A phenylalanine in the last strand of the target, two residues from the end of the chain, lies against CDR2 of the starting nanobody. The target is a DUF493 domain-containing protein from Candidatus Brocadiales.

Target sequence: MIEKRDNEETGVDYPCEWVYKVIGHDKKSVHNAVAGIIQDSDYDIKDSNTSKTGKYVSFNITVLVGDETYRNKIYLAFKEHSDIKFVF

Starting nanobody sequence: QVQLQESGGGLVQPGGSLRLSCAASGSISNILGMGWYRQAPGKQREQVATISFDGDTLYADSVKGRFTISRDNAKNTVYLQMNSLKPEDTAVYYCNAVKRKPRGYTPDSWGQGTQVTVSS

Backbone model:
């Protein structure tokens, strides 16, 4: 079931690579959204290998995050962006 | 590992309704979202409906207004209410769960699938 995240974050050493999973329409629109949100940080975007025909495509976005506050800021920015249709 | 068990598929006439269930068990902490995908013969698997930890939802355009995803946290179960079914909805429906891993990729968990057949 969908669970709270309150017990898993205490063991993370920063800085680290954090992977966000999102759903969007295409790579270009997701790339543009990520570039506007992350700016100077290193990141990488990879398509899901299971998506093409359903109009929505999953993307894994790997971001180098320096602390939990920044990690959570990126999550909220993705959630609020019009070209990121869904964030896990 | 998360185990997902689907149920509720079957044969229905066009215009009919079905309710799919997906019960999650095992290591269910840190599930960030669950959803339904479908695959018809000769076609690629497609997203149908997704629900997040926050209760946000996303539907494929082809099912908007007809299908509703919901959750029952007490039962660790996600439902797909399918109304106004069409022959084009005929497919195997798979439950999906996405679980958090702080670093790297965590493969999605998938159910075995349940057949939905809408006879013309």
């Amino acid at each position: 079931m969908i669970e709270k995240r309150d017990n898993e974050e205490t063991g993370v050493d920063y800085p680290c690579e954090w992977v966000y999973k999102v759903i969007g329409h295409d790579k270009k629109s997701v790339h543009n959204a990520v570039a506007g949100i992350i700016q100077d940080s290193d990141y990488d975007i990879k398509d899901s290998n299971t998506s093409k025909t359903g109009k929505y495509v999953s993307f894994n976005i790997t971001v180098l995050v320096g602390d939990e506050t920044y990690r959570n800021k990126i999550y909220l920015a993705f959630k609020e962006h019009s070209d990121i249709k869904f964030v896990f | 590992q998360v185990q997902l068990q689907e149920s509720g598929g079957g044969l229905v006439q066009p215009g009919g309704s079905l309710r799919l269930s997906c019960a999650a068990s095992g290591s269910i902490s840190n599930i960030l979202g669950m959803g339904w995908y479908r695959q018809a013969p000769g076609k690629q698997r497609e997203q149908v409906a997704t629900i997040s930890f926050d209760g946000d939802t996303l539907y494929a355009d082809s099912v908007k207004g007809r299908f509703t995803i919901s959750r029952d946290n007490a039962k660790n179960t996600v439902y797909l209410q399918m109304n106004s079914l069409k022959p084009e909805d005929t497919a195997v429906y798979y439950c999906n769960a996405v679980k958090r891993k702080p670093r790297g990729y965590t493969p999605d968990s998938w159910g075995q699938g349940t057949q939905v057949t809408v006879s013309s």

All structures and outcomes here are computed, and none has been confirmed by experiment. Numbering is sequential along each chain, with no antibody scheme, and residues belong to the binder unless assigned to the target. Each candidate is built on and compared with the template, the best design so far.

The V98Y/P102M/Y105L candidate is predicted to bind more weakly than the starting template. Y98 keeps the valine's contacts with target K21 and F88, but M102 trades target V12 and W18 for target C16, and L105 loses the tyrosine's contact with target N60. These CDR3 losses may explain the decline.

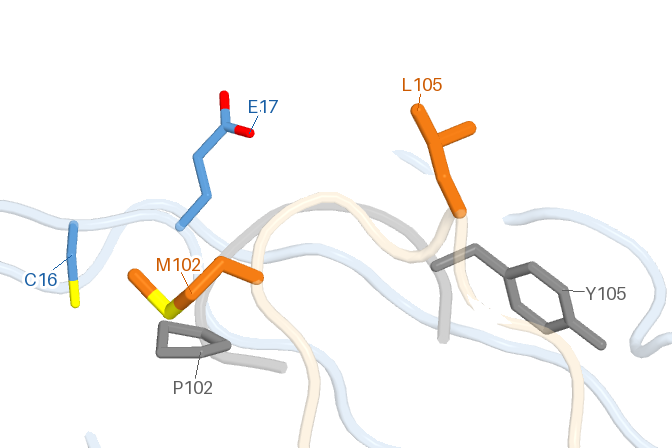
P102M and Y105L near target C16 and E17, with the old binder laid onto the new pose; old side chains are gray, new ones orange and target residues blue. Dashes in these pictures mark polar contacts in a single prediction; the description keeps to bonds found in a majority of the models.

If G33F and Y59R are introduced, the predicted result is a severe impairment of binding. G33 only grazes target I2 and F88, as Y59 does target Y56, and the candidate has no reliable bound structure. A ring may not fit where the glycine sits, although the two replacements are not tested separately.

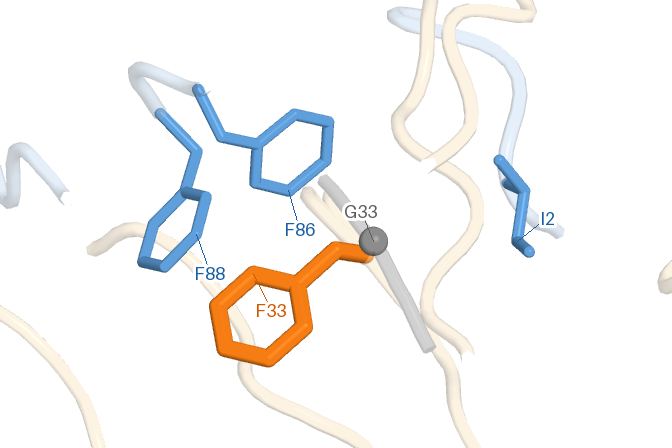
G33F with target I2, F86 and F88.

Against the template, the N30I/L32I/D108G candidate loses heavily on predicted affinity. It cannot be placed confidently on the target. Isoleucine cannot reproduce the hydrogen bond from N30 to target E8, glycine cannot form the salt bridge from D108 to target K21, and L32I reshapes a contact with target F88. Any of these could contribute.

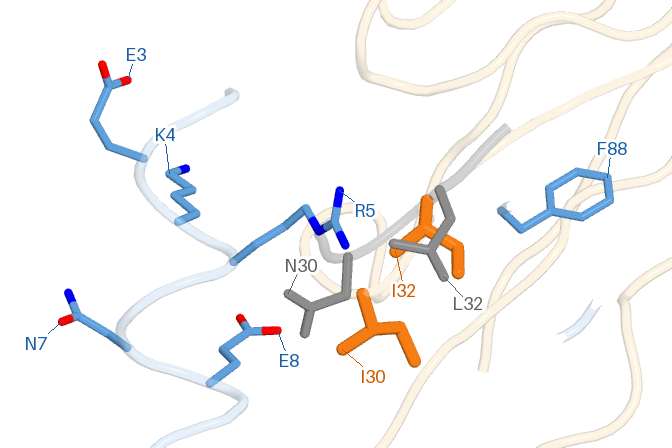
L32I and N30I with target residues including E3, E8 and F88.

Carrying F53L and L58K, the binder forms a modelled interaction far weaker than that of the template. F53 rests against target I2, E3 and K4, while L58 covers target I23, Y56 and F86. No dependable pose remains, plausibly because an aromatic ring is lost and a charge enters a hydrophobic patch.

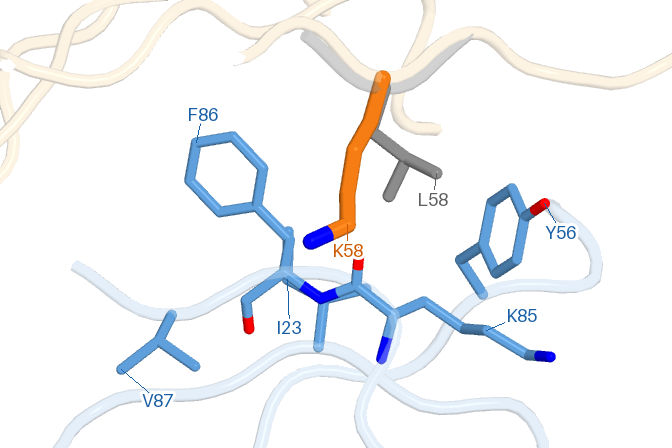
L58K, laid onto the earlier design's pose, with target I23, Y56, K85 and F86.

Together, S52N and T57V within CDR2 favor predicted binding. N52 retains the serine's contact with target F86 and adds a hydrogen bond to the backbone of target V87, which its longer amide side chain appears able to reach. Position 57 only brushes target F86 before and after. Elsewhere, D56 now meets target F86, and framework N73 hydrogen-bonds to the backbone of target I2. This candidate becomes the template.

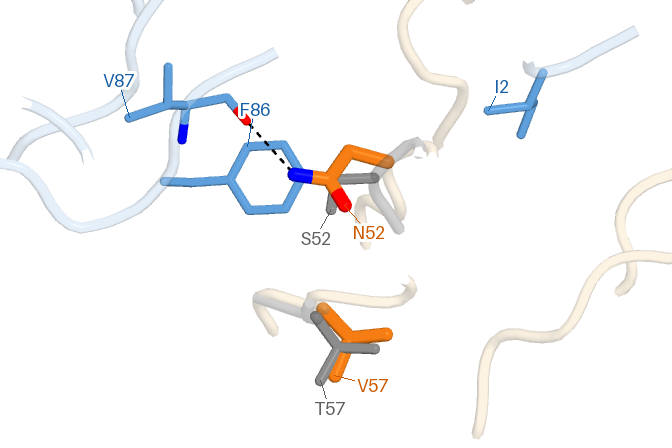
S52N and T57V with target I2, F86 and V87.

Here the binder carries N52S and L58I, and it is predicted to underperform the new template by a wide margin. I58 touches the same residues as the leucine, target I23, Y56, K85 and F86, whereas S52 gives up the bond to target V87. The contacts therefore point to the reversion as the likelier cause.

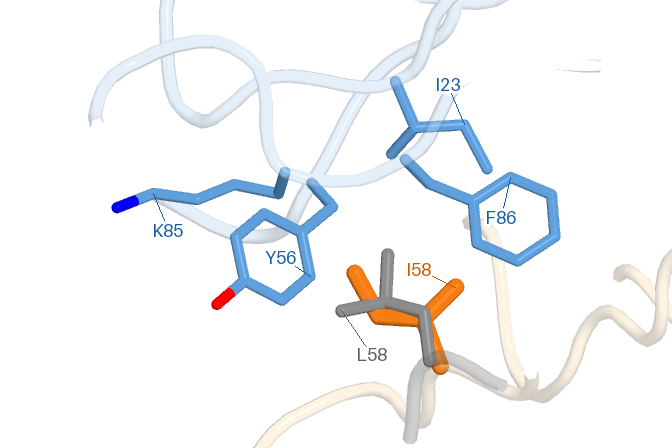
L58I with target I23, Y56, K85 and F86.

Compared with the template, the N52S/L58I/R103H candidate is expected to bind far more weakly. The bond to target V87 is again missing, while I58 keeps its neighbors. H103 also gives up the arginine's salt bridge to target D13 and only skims target E17.

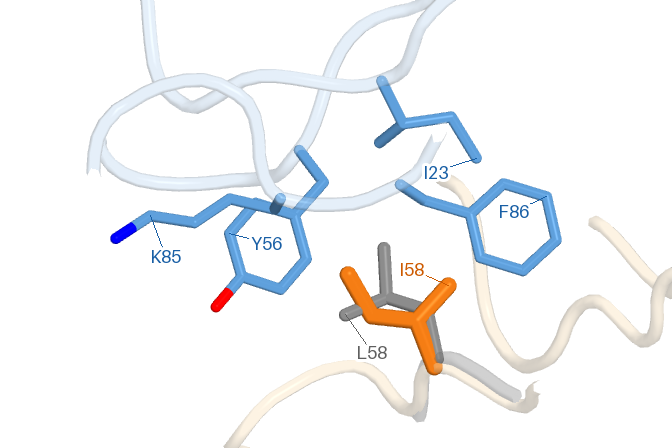
L58I in the triple replacement, beside target I23, Y56, K85 and F86.

If D54S, R103G and D108G are introduced, the computed verdict for binding is impairment. Salt bridges to target K79, D13 and K21 disappear, along with the hydrogen bond from D54 to target Y75 and the contact between D56 and target F86. Y105 gains contacts with target Y20 and the backbone of target K21, apparently too little to replace the charge pairing.

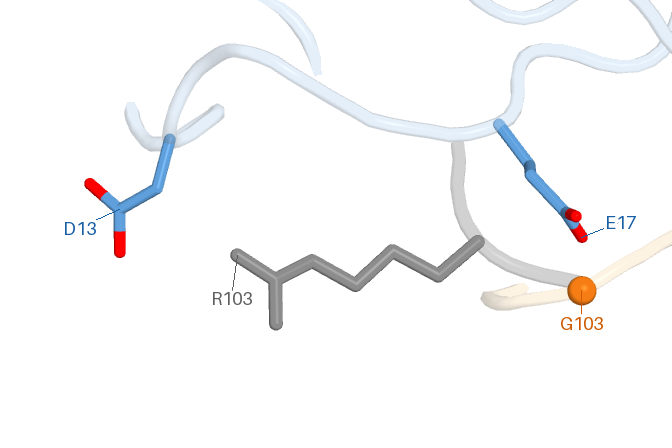
R103G with target D13 and E17.

Against the template, the N52L/G104R candidate loses by a large margin on predicted affinity. Its placement is uncertain. Leucine resembles asparagine in size but has no amide to bond with the backbone of target V87. Arginine may also crowd or restrict the loop where G104 lightly touches target V19.

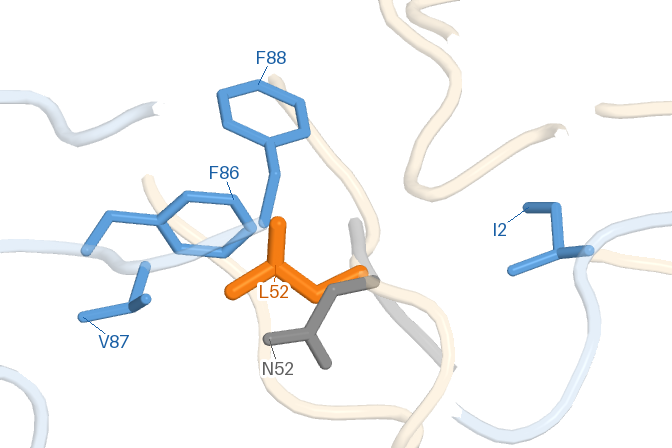
N52L, laid onto the earlier design's pose, with target I2, F86, V87 and F88.

Carrying S29D, N52T and F53L, the binder is predicted to interact much more weakly than the template does. No convincing complex emerges. Threonine may be too short to reach target V87, leucine offers less surface than phenylalanine to target I2, E3 and K4, and D29 brings a like charge near target E3.

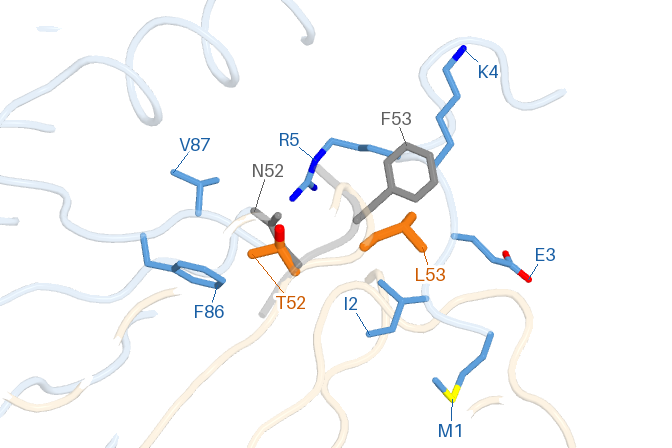
N52T and F53L, laid onto the earlier design's pose, with target I2, K4, F86 and V87.

N30K, G33Y and G104K within the binding loops strongly disfavor predicted binding. The candidate has no trustworthy pose. In the template, N30 bonds to target E3 through its backbone, which lysine could in principle preserve. Suspicion thus falls more on the bulky residues replacing glycines, at 33 beside target I2 and F88 and at 104 beside target V19.

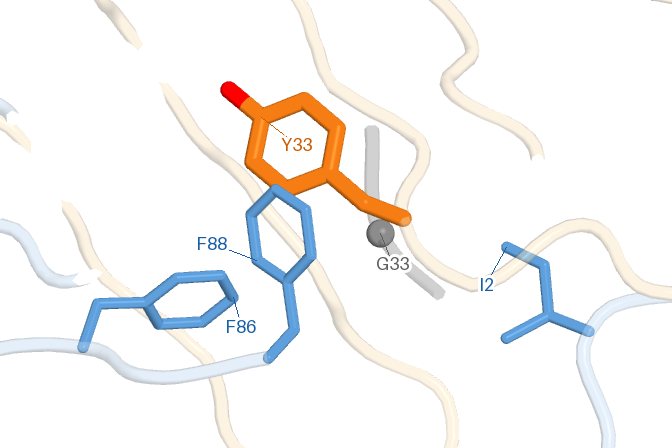
G33Y with target I2, F86 and F88.

Next is the binder carrying S29E and I51P, which falls far below the template in modelled binding. S29 has only marginal contact with target E3, and I51 with target I2 and F86, so lost contacts hardly explain the absence of a reliable pose. Proline may distort the strand leading into N52, and E29 may repel target E3.

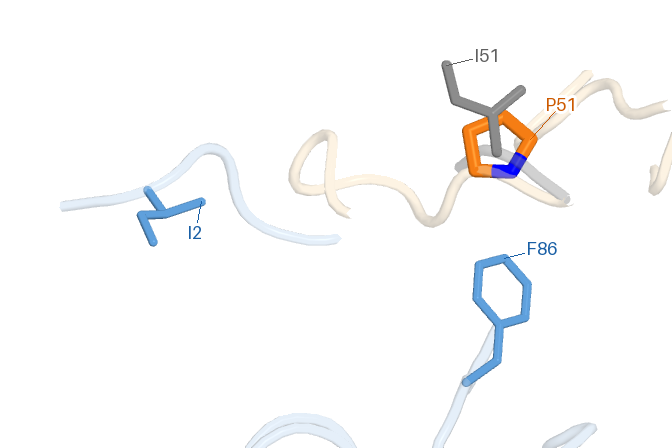
I51P with target I2 and F86.

The L58D/P102I candidate is computed to bind far more weakly than the template. D58 forms a salt bridge with target K85 and still meets target F86, but leaves target I23 and Y56. F53 also loses target I2, and D56 loses target F86. I102 gains packing against target W18, and Y59 and D61 gain backbone hydrogen bonds, yet these seem not to repay the lost hydrophobic cover.

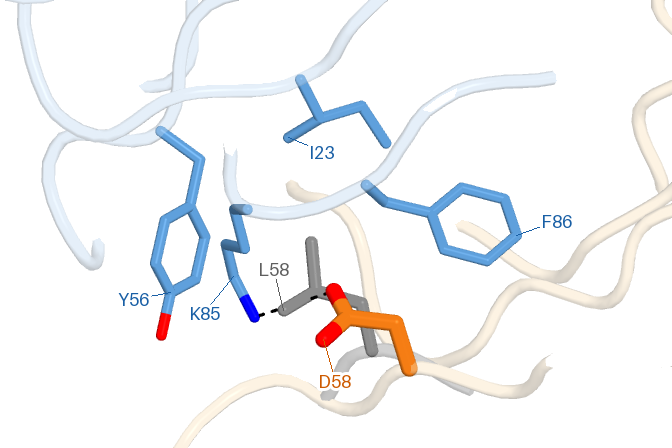
L58D with target I23, Y56, K85 and F86.

If L32A and Y105H are introduced, predicted binding is about unchanged. A32 still reaches target F88, and H105 hydrogen-bonds to target N60 where the tyrosine rested against it. P102 gains a backbone bond to target W18, while R100 loses its bond to the backbone of target V19 and D56 leaves target F86. Gains and losses appear to cancel, and the template is retained.

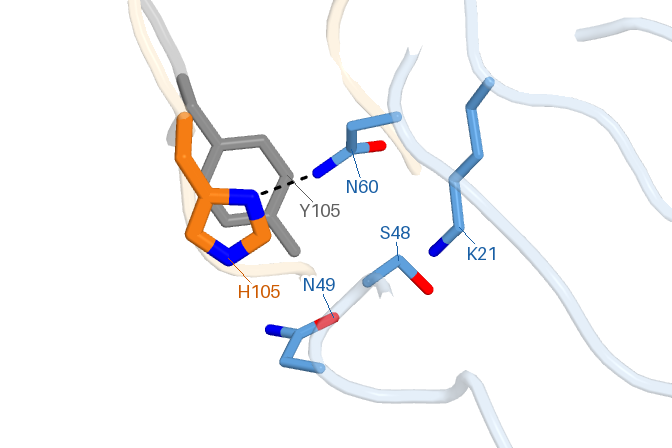
Y105H with target K21, S48, N49 and N60.

Against the template, the L58I/R103H/P107E candidate wins on predicted affinity. The replaced residues' own contacts do not explain this: I58 keeps the leucine's partners, H103 loses the salt bridge to target D13, and position 107 has no lasting contact in either form. However, G104 gains a backbone-to-backbone hydrogen bond with target V19 and T106 settles against the same residue, suggesting a better seated CDR3. This candidate becomes the template. Since L58I and R103H are tolerated here, N52S is the likelier cause of their earlier poor showing, although P107E also differs.

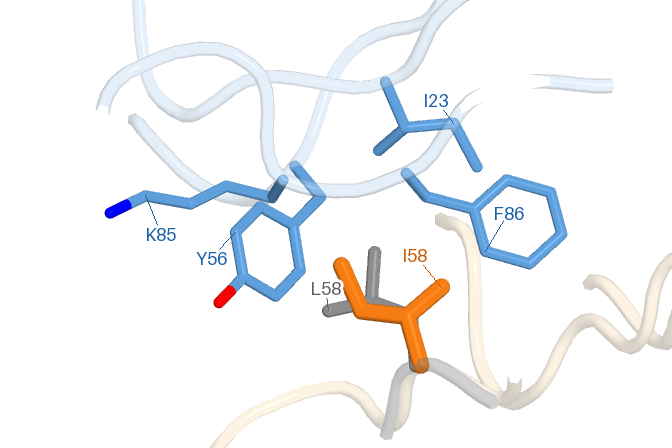
L58I among target I23, Y56, K85 and F86.

Carrying I58Q and R100L, the binder forms a predicted interaction far weaker than that of the new template. No bound arrangement is well supported. Glutamine puts a polar amide at the patch formed by target I23, Y56 and F86. Leucine removes an arginine that both lies against target W18 and hydrogen-bonds to the backbone of target V19.

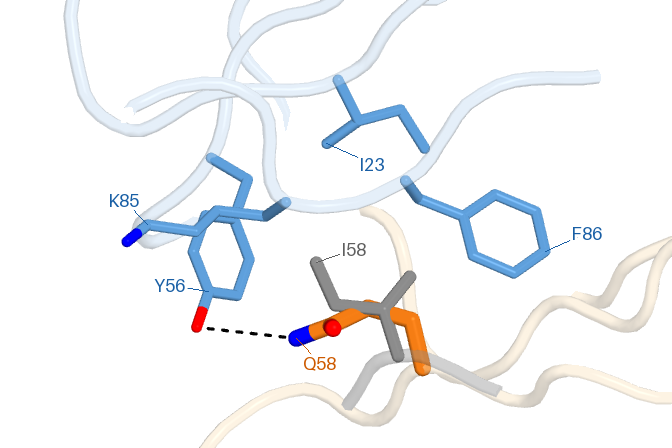
I58Q with target I23, Y56, K85 and F86.

I28V in CDR1 and R100T in CDR3 together strongly disfavor computed binding. Position 28 stays in faint contact with target M1, whereas T100 abandons target W18 and V19 for target R5. The contacts of T106 with target V19, D54 with target Y75 and N73 packing with target I2 also go, while I31 and L32 gain contacts near the target's N terminus. The arginine's loss probably shifts the wider interface.

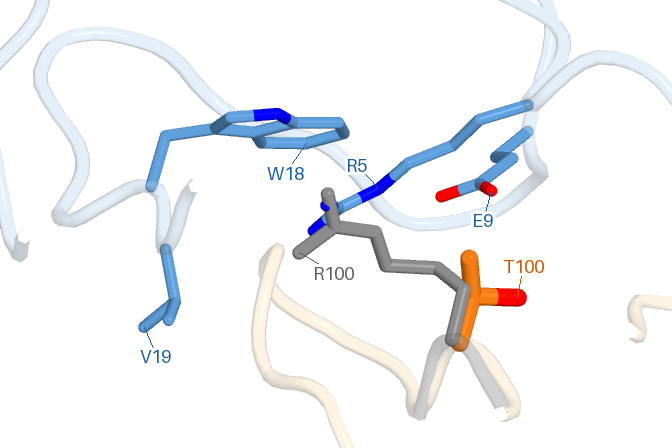
R100T with target R5, E9, W18 and V19.

The best design carries S52N, T57V, L58I, R103H and P107E. It has a confidently modelled interface and is predicted to bind far better than the starting nanobody.

Final sequence: QVQLQESGGGLVQPGGSLRLSCAASGSISNILGMGWYRQAPGKQREQVATINFDGDVIYADSVKGRFTISRDNAKNTVYLQMNSLKPEDTAVYYCNAVKRKPHGYTEDSWGQGTQVTVSS

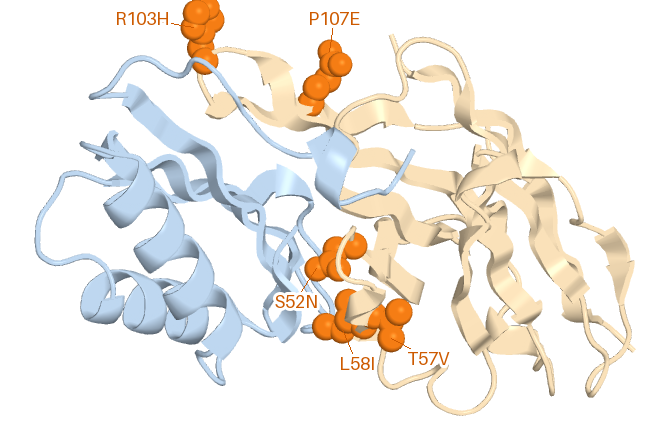
The whole final complex, with the target pale blue, the binder pale orange and the side chains that differ from the start as orange spheres.

The predictions favor a binder that covers the target's hydrophobic strand surface and hydrogen-bonds to its exposed backbone, though individual roles are inferred because every candidate combines replacements. In CDR2, they favor asparagine at 52 for the backbone of target V87, phenylalanine at 53 for target I2 and K4, and leucine or isoleucine at 58 for target I23, Y56 and F86. In CDR3, they favor arginine at 100 and glycine at 104 along target W18 and V19. Aspartates at 54 and 56 pair with target K79, and another at 108 with target K21. Alanine at 32 and histidine at 103 or 105 appear tolerated. The predictions argue against bulky residues at 33 or 104, proline at 51, polar or charged residues at 58, and giving up the side chains of N52, F53 or R100.